Interviewer: The target is the DUF4252 domain-containing protein from Psychroflexus: MKQMKQMNQMKQMNQMKQLIQLCSLAIILFSASLNAQDFEKYKEMNGVSSVNINKNLFKLMSQMDLEIEDQEAQEMLEMINQLEHIQIFTTSDPKTMAMLNKDAASYMKSQKLEELMNINGEDGKKVKFYFRPGKNEEIVKQLFMHINDLDESLVIMIEGNVNLSQIGKLAKEFNLPGSKEFNKLEKNN

The starting binder is: SESLEELLDSDSSFSKLRALIMIANGEFTREEVVEIASRMPGDGSAYFYIQLLVLIYGAANGFKDPEEIFEFAKEMIEEIRESQ

In silico complex, binder last:
Amino acid sequence: MKQMKQMNQMKQMNQMKQLIQLCSLAIILFSASLNAQDFEKYKEMNGVSSVNINKNLFKLMSQMDLEIEDQEAQEMLEMINQLEHIQIFTTSDPKTMAMLNKDAASYMKSQKLEELMNINGEDGKKVKFYFRPGKNEEIVKQLFMHINDLDESLVIMIEGNVNLSQIGKLAKEFNLPGSKEFNKLEKNN
Amino acid sequence: SESLEELLDSDSSFSKLRALIMIANGEFTREEVVEIASRMPGDGSAYFYIQLLVLIYGAANGFKDPEEIFEFAKEMIEEIRESQ
Repeated sequence: MKQMKQMNQMKQMNQMKQLIQLCSLAIILFSASLNAQDFEKYKEMNGVSSVNINKNLFKLMSQMDLEIEDQEAQEMLEMINQLEHIQIFTTSDPKTMAMLNKDAASYMKSQKLEELMNINGEDGKKVKFYFRPGKNEEIVKQLFMHINDLDESLVIMIEGNVNLSQIGKLAKEFNLPGSKEFNKLEKNN
Repeated sequence: SESLEELLDSDSSFSKLRALIMIANGEFTREEVVEIASRMPGDGSAYFYIQLLVLIYGAANGFKDPEEIFEFAKEMIEEIRESQ
């Protein structure tokens, strides 16, 4: 009777250990697949302003039947249908600027993002456009933009299947630095 | 409001992005969003940015039915176009 009770307790403990190990493995696998987690701390941080635009909003945008008939607007609608996520973080607080600049540099390196454009303005503004390749050379899975200015730092992350030929249009819509340079890239391809 | 005046007085080249963030945080009235769209027009086709403005405002005001958001967005875009 004592030996059989001890065997059942050991069996229950082994089953619990196996379950804990499976849960731990699942957590690790989920964590490895979330590229945007590096900036999650900024969503609630004092001194940082942010917006998170998800796929549900882009689906609504793509379903709008507005009186827009020009080809440029139709091409923009096609791009919207491929968007998954836009995250924007901006700060003018020196402490959080330093944090954001360091994290952006670390992210571009650790994620092995490829350089698309690097702009060093005479006013000291630095704009870096990096990307994660998609299925082919025309499609990117992520656009990552980091702007470091004297008074402000900004990170934009755009996820989805974005065509490189449409990056200039997207930058133009937000009035981003480098939209002219992106138009040159579009024409040369 | 104070938030609108601060946004419009800003010399930041990122004012259009900041406006999106402030709207998402509920800092503006409907009329203020119309004024933002009128004062910060897009380049070329402003369709994408204006759509973002009105849809983010709609989401911040608790519209959850896509048909309601769609009809609201059409009304608001029309108002923005008439103010320009």

Designer: Every structure and effect here is a computer prediction, with no binding measurements behind it.

Interviewer: The first mutant is P41R/A46S. Binder P41, in helix 3, has no steady contact, and loop residue A46 grazes target E173. What happens?

Designer: It is a predicted gain and becomes the working design. S46 hydrogen-bonds to target E173, while R41 just reaches D70. A hydroxyl and a positive charge plausibly suit these acidic partners, though I can't divide the credit.

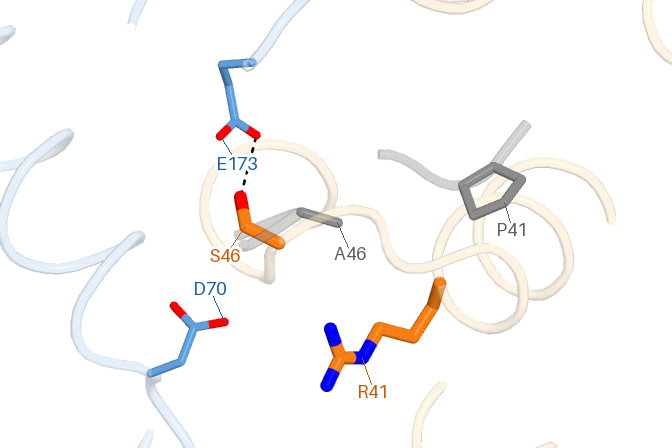
P41R/A46S beside target D70 and E173, with old side chains gray, new ones orange and target residues blue. These views use one predicted model apiece and draw its polar contacts as dashes; some don't hold up in repeat predictions, and the text doesn't count them.

Interviewer: And L17F/A73P? Binder L17, in helix 2, rests against target I156 and L176, and binder A73, in helix 5, against target M64.

Designer: A large predicted loss, so we drop it. No reliable binding arrangement emerges. The ring may crowd the leucine's site, or proline may disrupt helix 5.

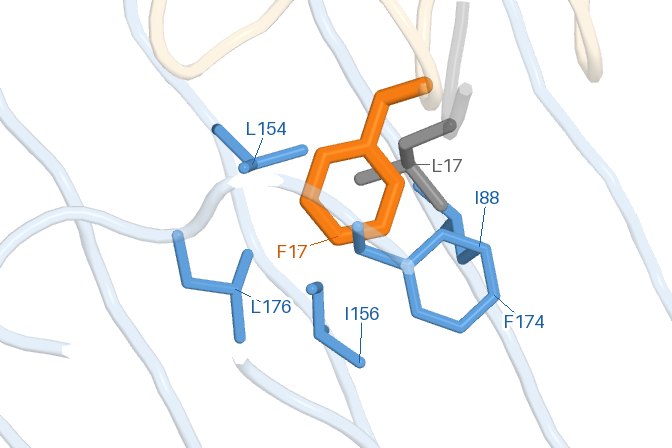
L17F with target I88, L154, I156, F174 and L176.

Interviewer: Next is I21V/I80V. Binder I21 lies on target strand residues S49, V51, I88 and T90, while binder I80 has no regular partner.

Designer: This is expected to help, and we keep both. V21 touches target S49, S50 and I88, and V80 still has no partner. A smaller branched side chain may seat helix 2 better, but neither mutation appears alone.

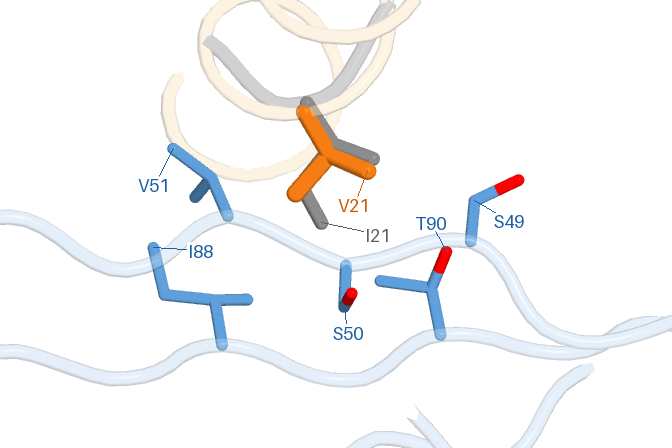
I21V near target S49, S50, V51, I88 and T90, with the old binder overlaid on the new pose.

Interviewer: What about V21P/P66K, changing that valine and a helix 5 proline with no steady contact?

Designer: The prediction is a large loss, and we discard it. The binder shifts, P21 touches only target V51, and binder N25 loses its hydrogen bond to the S50 backbone. K66 reaches target L60 and Q63, but proline inside helix 2 may cost more than that adds.

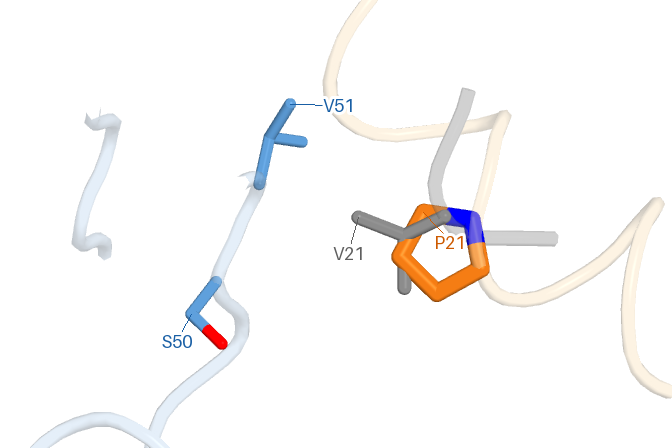
V21P near target S50 and V51, with the old binder overlaid on the new pose.

Interviewer: R18H comes alone. Binder R18, in helix 2, forms a salt bridge with target E152.

Designer: Histidine is expected to help and joins the working design. It hydrogen-bonds to the same glutamate. The gain belongs to this mutation, perhaps because a shorter, less flexible side chain holds that partner at less cost.

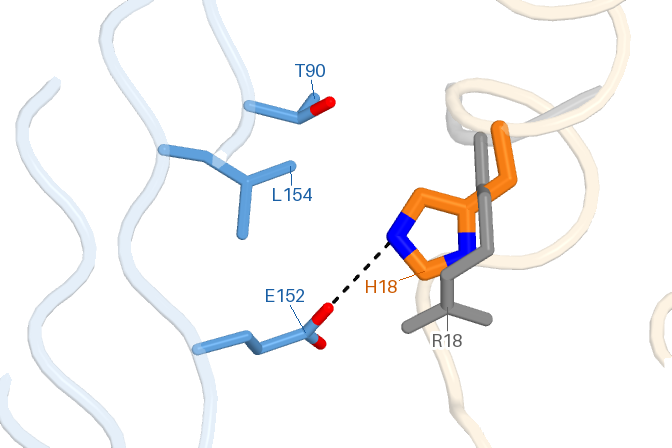
R18H with target T90, E152 and L154.

Interviewer: Then K16I/I77V. Binder K16 hydrogen-bonds to the target's E173 backbone and leans on F174, and binder I77 touches L66.

Designer: It is expected to hurt badly and is set aside. V77 still meets target L66, but I16 touches only N175. Isoleucine's side chain cannot donate the lysine's hydrogen bond, which is one possible cause.

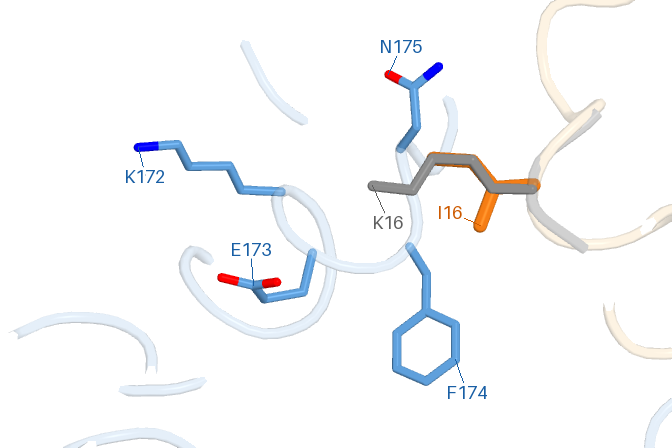
K16I with target K172, E173, F174 and N175.

Interviewer: How does F14L/F70L fare? Binder loop residue F14 contacts target K125, I147, L154 and P177, and F70, in helix 5, contacts Q63 and M64.

Designer: A predicted gain, and both carry forward. L14 keeps target I147 and P177, while L70 adds L60 to its partners. Leucine may fit one or both hydrophobic patches better than a rigid ring.

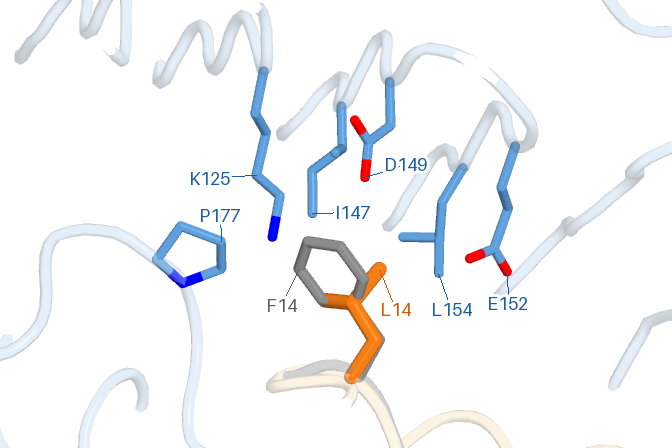
F14L with target K125, I147, D149, E152, L154 and P177.

Interviewer: Now L14T/Y47R. Besides that leucine, it changes binder Y47 in helix 4, which touches target I68 and makes a backbone hydrogen bond with D70.

Designer: The prediction hardly moves, so the working design stays. T14 hydrogen-bonds to target E152 and touches L154, while R47 forms a salt bridge with D70 and meets M76. The new polar contacts may merely offset lost packing.

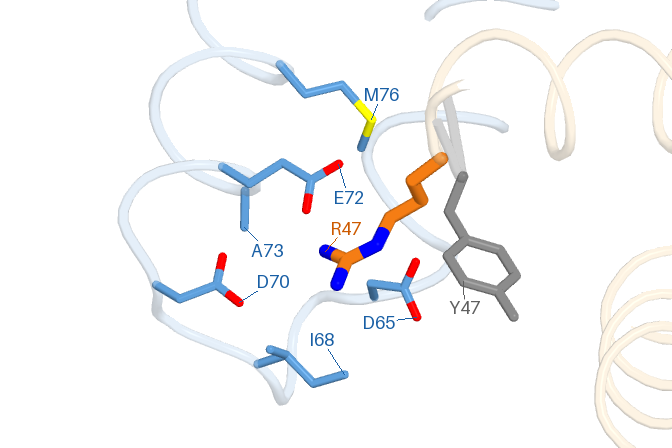
Y47R with target D65, I68, D70, E72, A73 and M76.

Interviewer: And I56L/R81M? Binder I56, in helix 4, sits against target I53, and R81 brushes E67 and I68.

Designer: No real change is expected, and we keep neither. L56 reaches target V51 and L57 as well as I53, while M81 has no steady partner. The broader packing brings no net benefit, and the contacts don't show why.

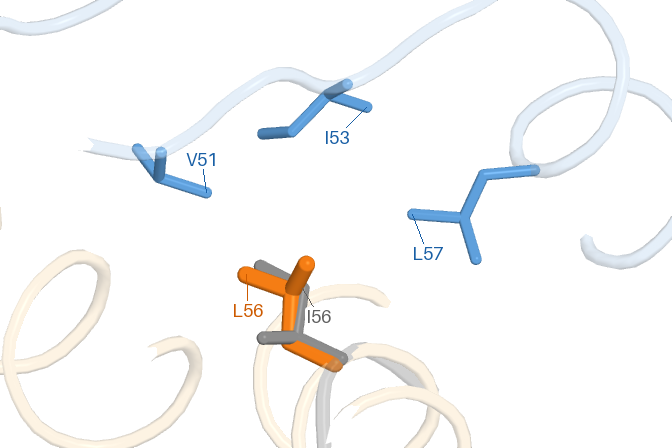
I56L with target V51, I53 and L57.

Interviewer: What of L14V/I77L? Binder L14 is on target I147 and P177, and I77 is now on M64 and L66.

Designer: It is predicted to be neutral and isn't adopted. V14 trades target I147 for L154, and L77 keeps both partners. These sites seem to tolerate such conservative hydrophobic swaps.

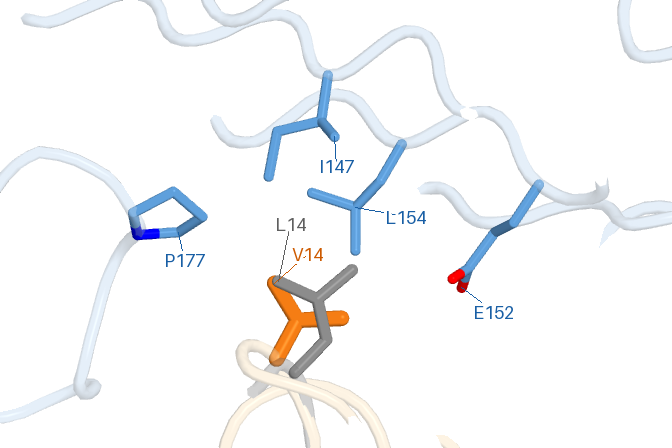
L14V with target I147, E152, L154 and P177.

Interviewer: Next, S46L/P66M. Binder S46 touches target A73 and hydrogen-bonds to E173, while binder P66 skims L60.

Designer: We reject this one as a large predicted loss. The binder finds no convincing placement. Leucine removes the hydroxyl and adds bulk beside a glutamate. However, both mutants replacing P66 fare badly, so that proline may matter for the binder's shape.

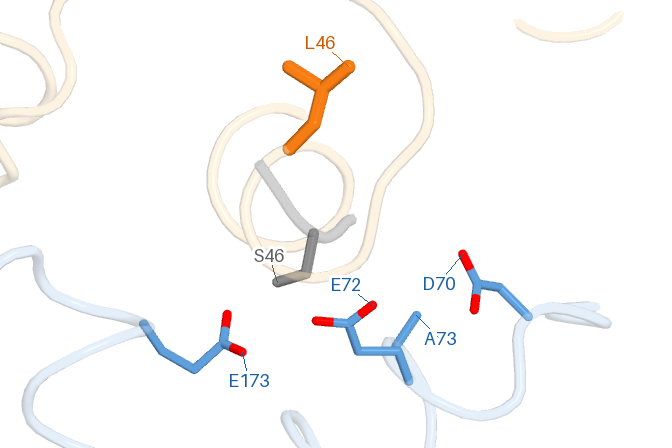
S46L with target D70, E72, A73 and E173.

Interviewer: And L52E/I69L? Binder L52, in helix 4, nestles among target I53, M61 and F174, and I69 touches L60.

Designer: The pair is expected to hurt greatly, so it goes. E52 keeps target I53 and F174 but loses M61, while L69 stays on L60. Placing a charge among hydrophobic side chains is the likelier problem.

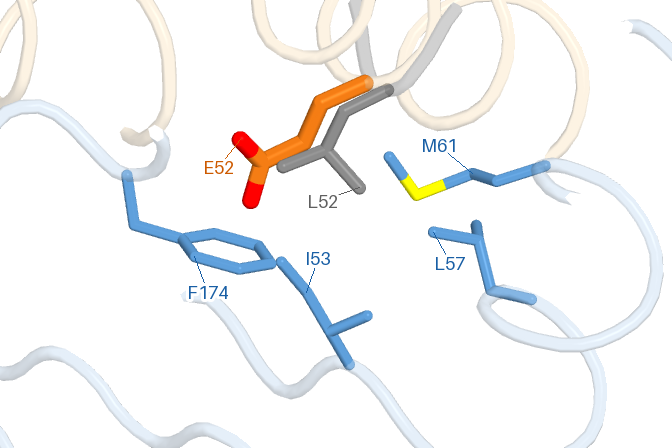
L52E with target I53, L57, M61 and F174.

Interviewer: F48K/L55Y also changes helix 4. Binder F48 contacts target M61, A73, M76, L77, I80 and E173, and L55 contacts L57, L60, M61 and M64.

Designer: The predicted loss is large, and neither is retained. No dependable complex forms in the model. Lysine probably suits the ring's greasy pocket poorly, and tyrosine may be too bulky at 55.

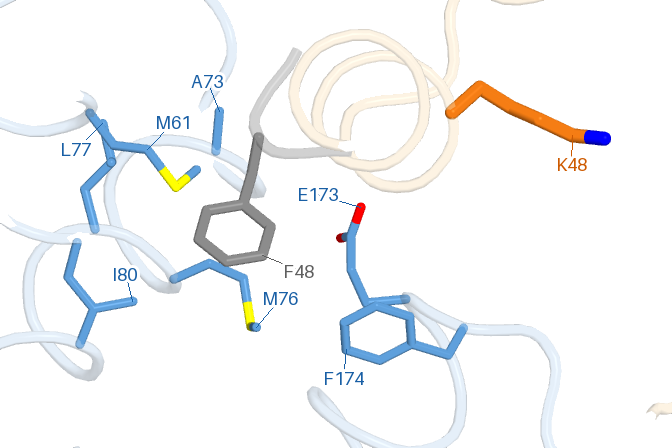
F48K overlaid on the earlier design's pose, with target M61, A73, M76, L77, I80, E173 and F174.

Interviewer: What about K74R alone? Binder K74, in helix 5, lies against target M64.

Designer: It should make little difference by the prediction, so lysine stays. R74 keeps that contact and hydrogen-bonds to the target backbone at Q63 and M64. Binder Q51 loses its bond to the M61 backbone, which may cancel the benefit.

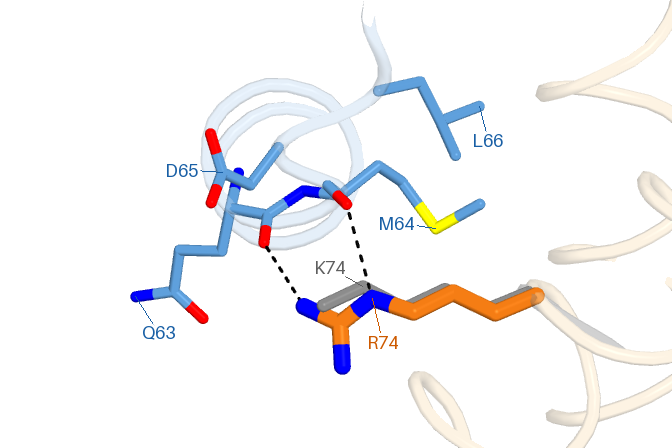
K74R with target Q63, M64, D65 and L66.

Interviewer: Then K16F/L17I. Binder K16 still holds target E173 and F174, and L17 sits among L154, I156, F174 and L176.

Designer: That is expected to hurt, and we pass on it. F16 touches only target N175, and I17 only I88 and I156. Both give up F174, as does binder L20, suggesting a looser hold on this region. As with K16I, the lysine's hydrogen bond disappears.

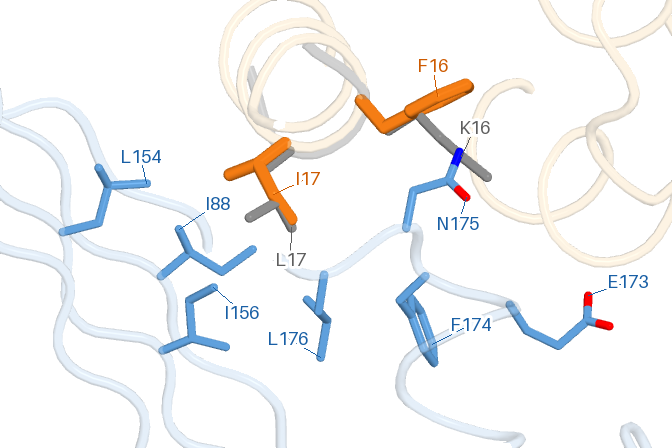
K16F/L17I with target I88, L154, I156, E173, F174, N175 and L176.

Interviewer: And H18M/I69M? Binder H18 rests on target E152 and hydrogen-bonds to it, while I69 touches L60.

Designer: A large predicted loss leaves the working design unchanged. The binder sits differently, with M18 against target I156, I158 and L170, and M69 only grazing L57 and L60. Losing the polar link to E152 may let it move, though the other I69 replacement also comes in a losing pair.

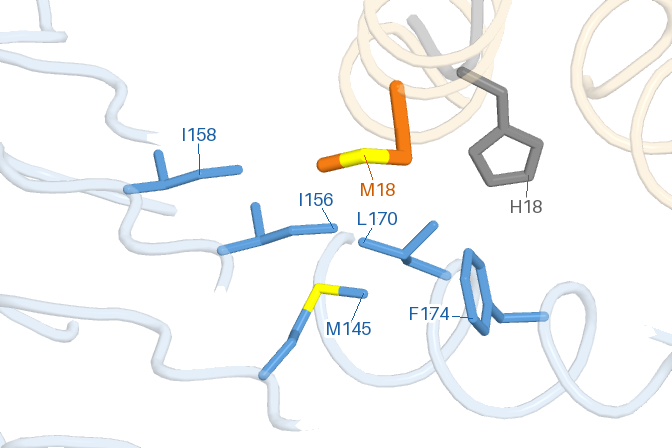
H18M near target M145, I156, I158, L170 and F174, with the old binder overlaid on the new pose.

Interviewer: Which design comes out best?

Designer: The one carrying F14L/R18H/I21V/P41R/A46S/F70L/I80V. It is a large predicted gain over the start, with a confidently modelled interface: SESLEELLDSDSSLSKLHALVMIANGEFTREEVVEIASRMRGDGSSYFYIQLLVLIYGAANGFKDPEEILEFAKEMIEEVRESQ

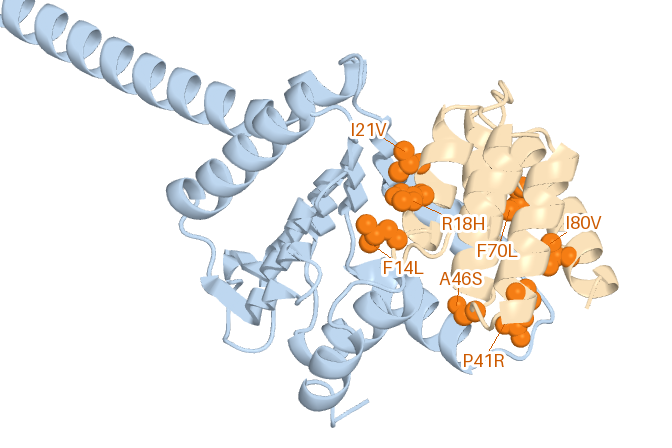
The final complex, with the target pale blue, the binder pale orange and side chains that differ from the start as orange spheres.

Interviewer: So what does this target want from a binder?

Designer: The predictions favor a hydrophobic center. Binder F48, L52 and L55 surround target M61, L17 and L20 meet F174, and V21 lies on the strands. Moderate aliphatic side chains suit binder 14, 70 and 77, with some latitude at 14, 56 and 77.

Around that center, they favor polar partners: binder H18 for target E152, K16 and S46 for E173, and R41 for D70. Extra hydrogen bonds or salt bridges do not guarantee a gain.

They argue against charges at binder 48 or 52, larger rings at 17 or 55, hydrophobic replacements at 16, 18 or 46, new prolines within helices, and replacing P66 or I69. All those warnings come from paired mutations, so the blame on any single position remains an inference.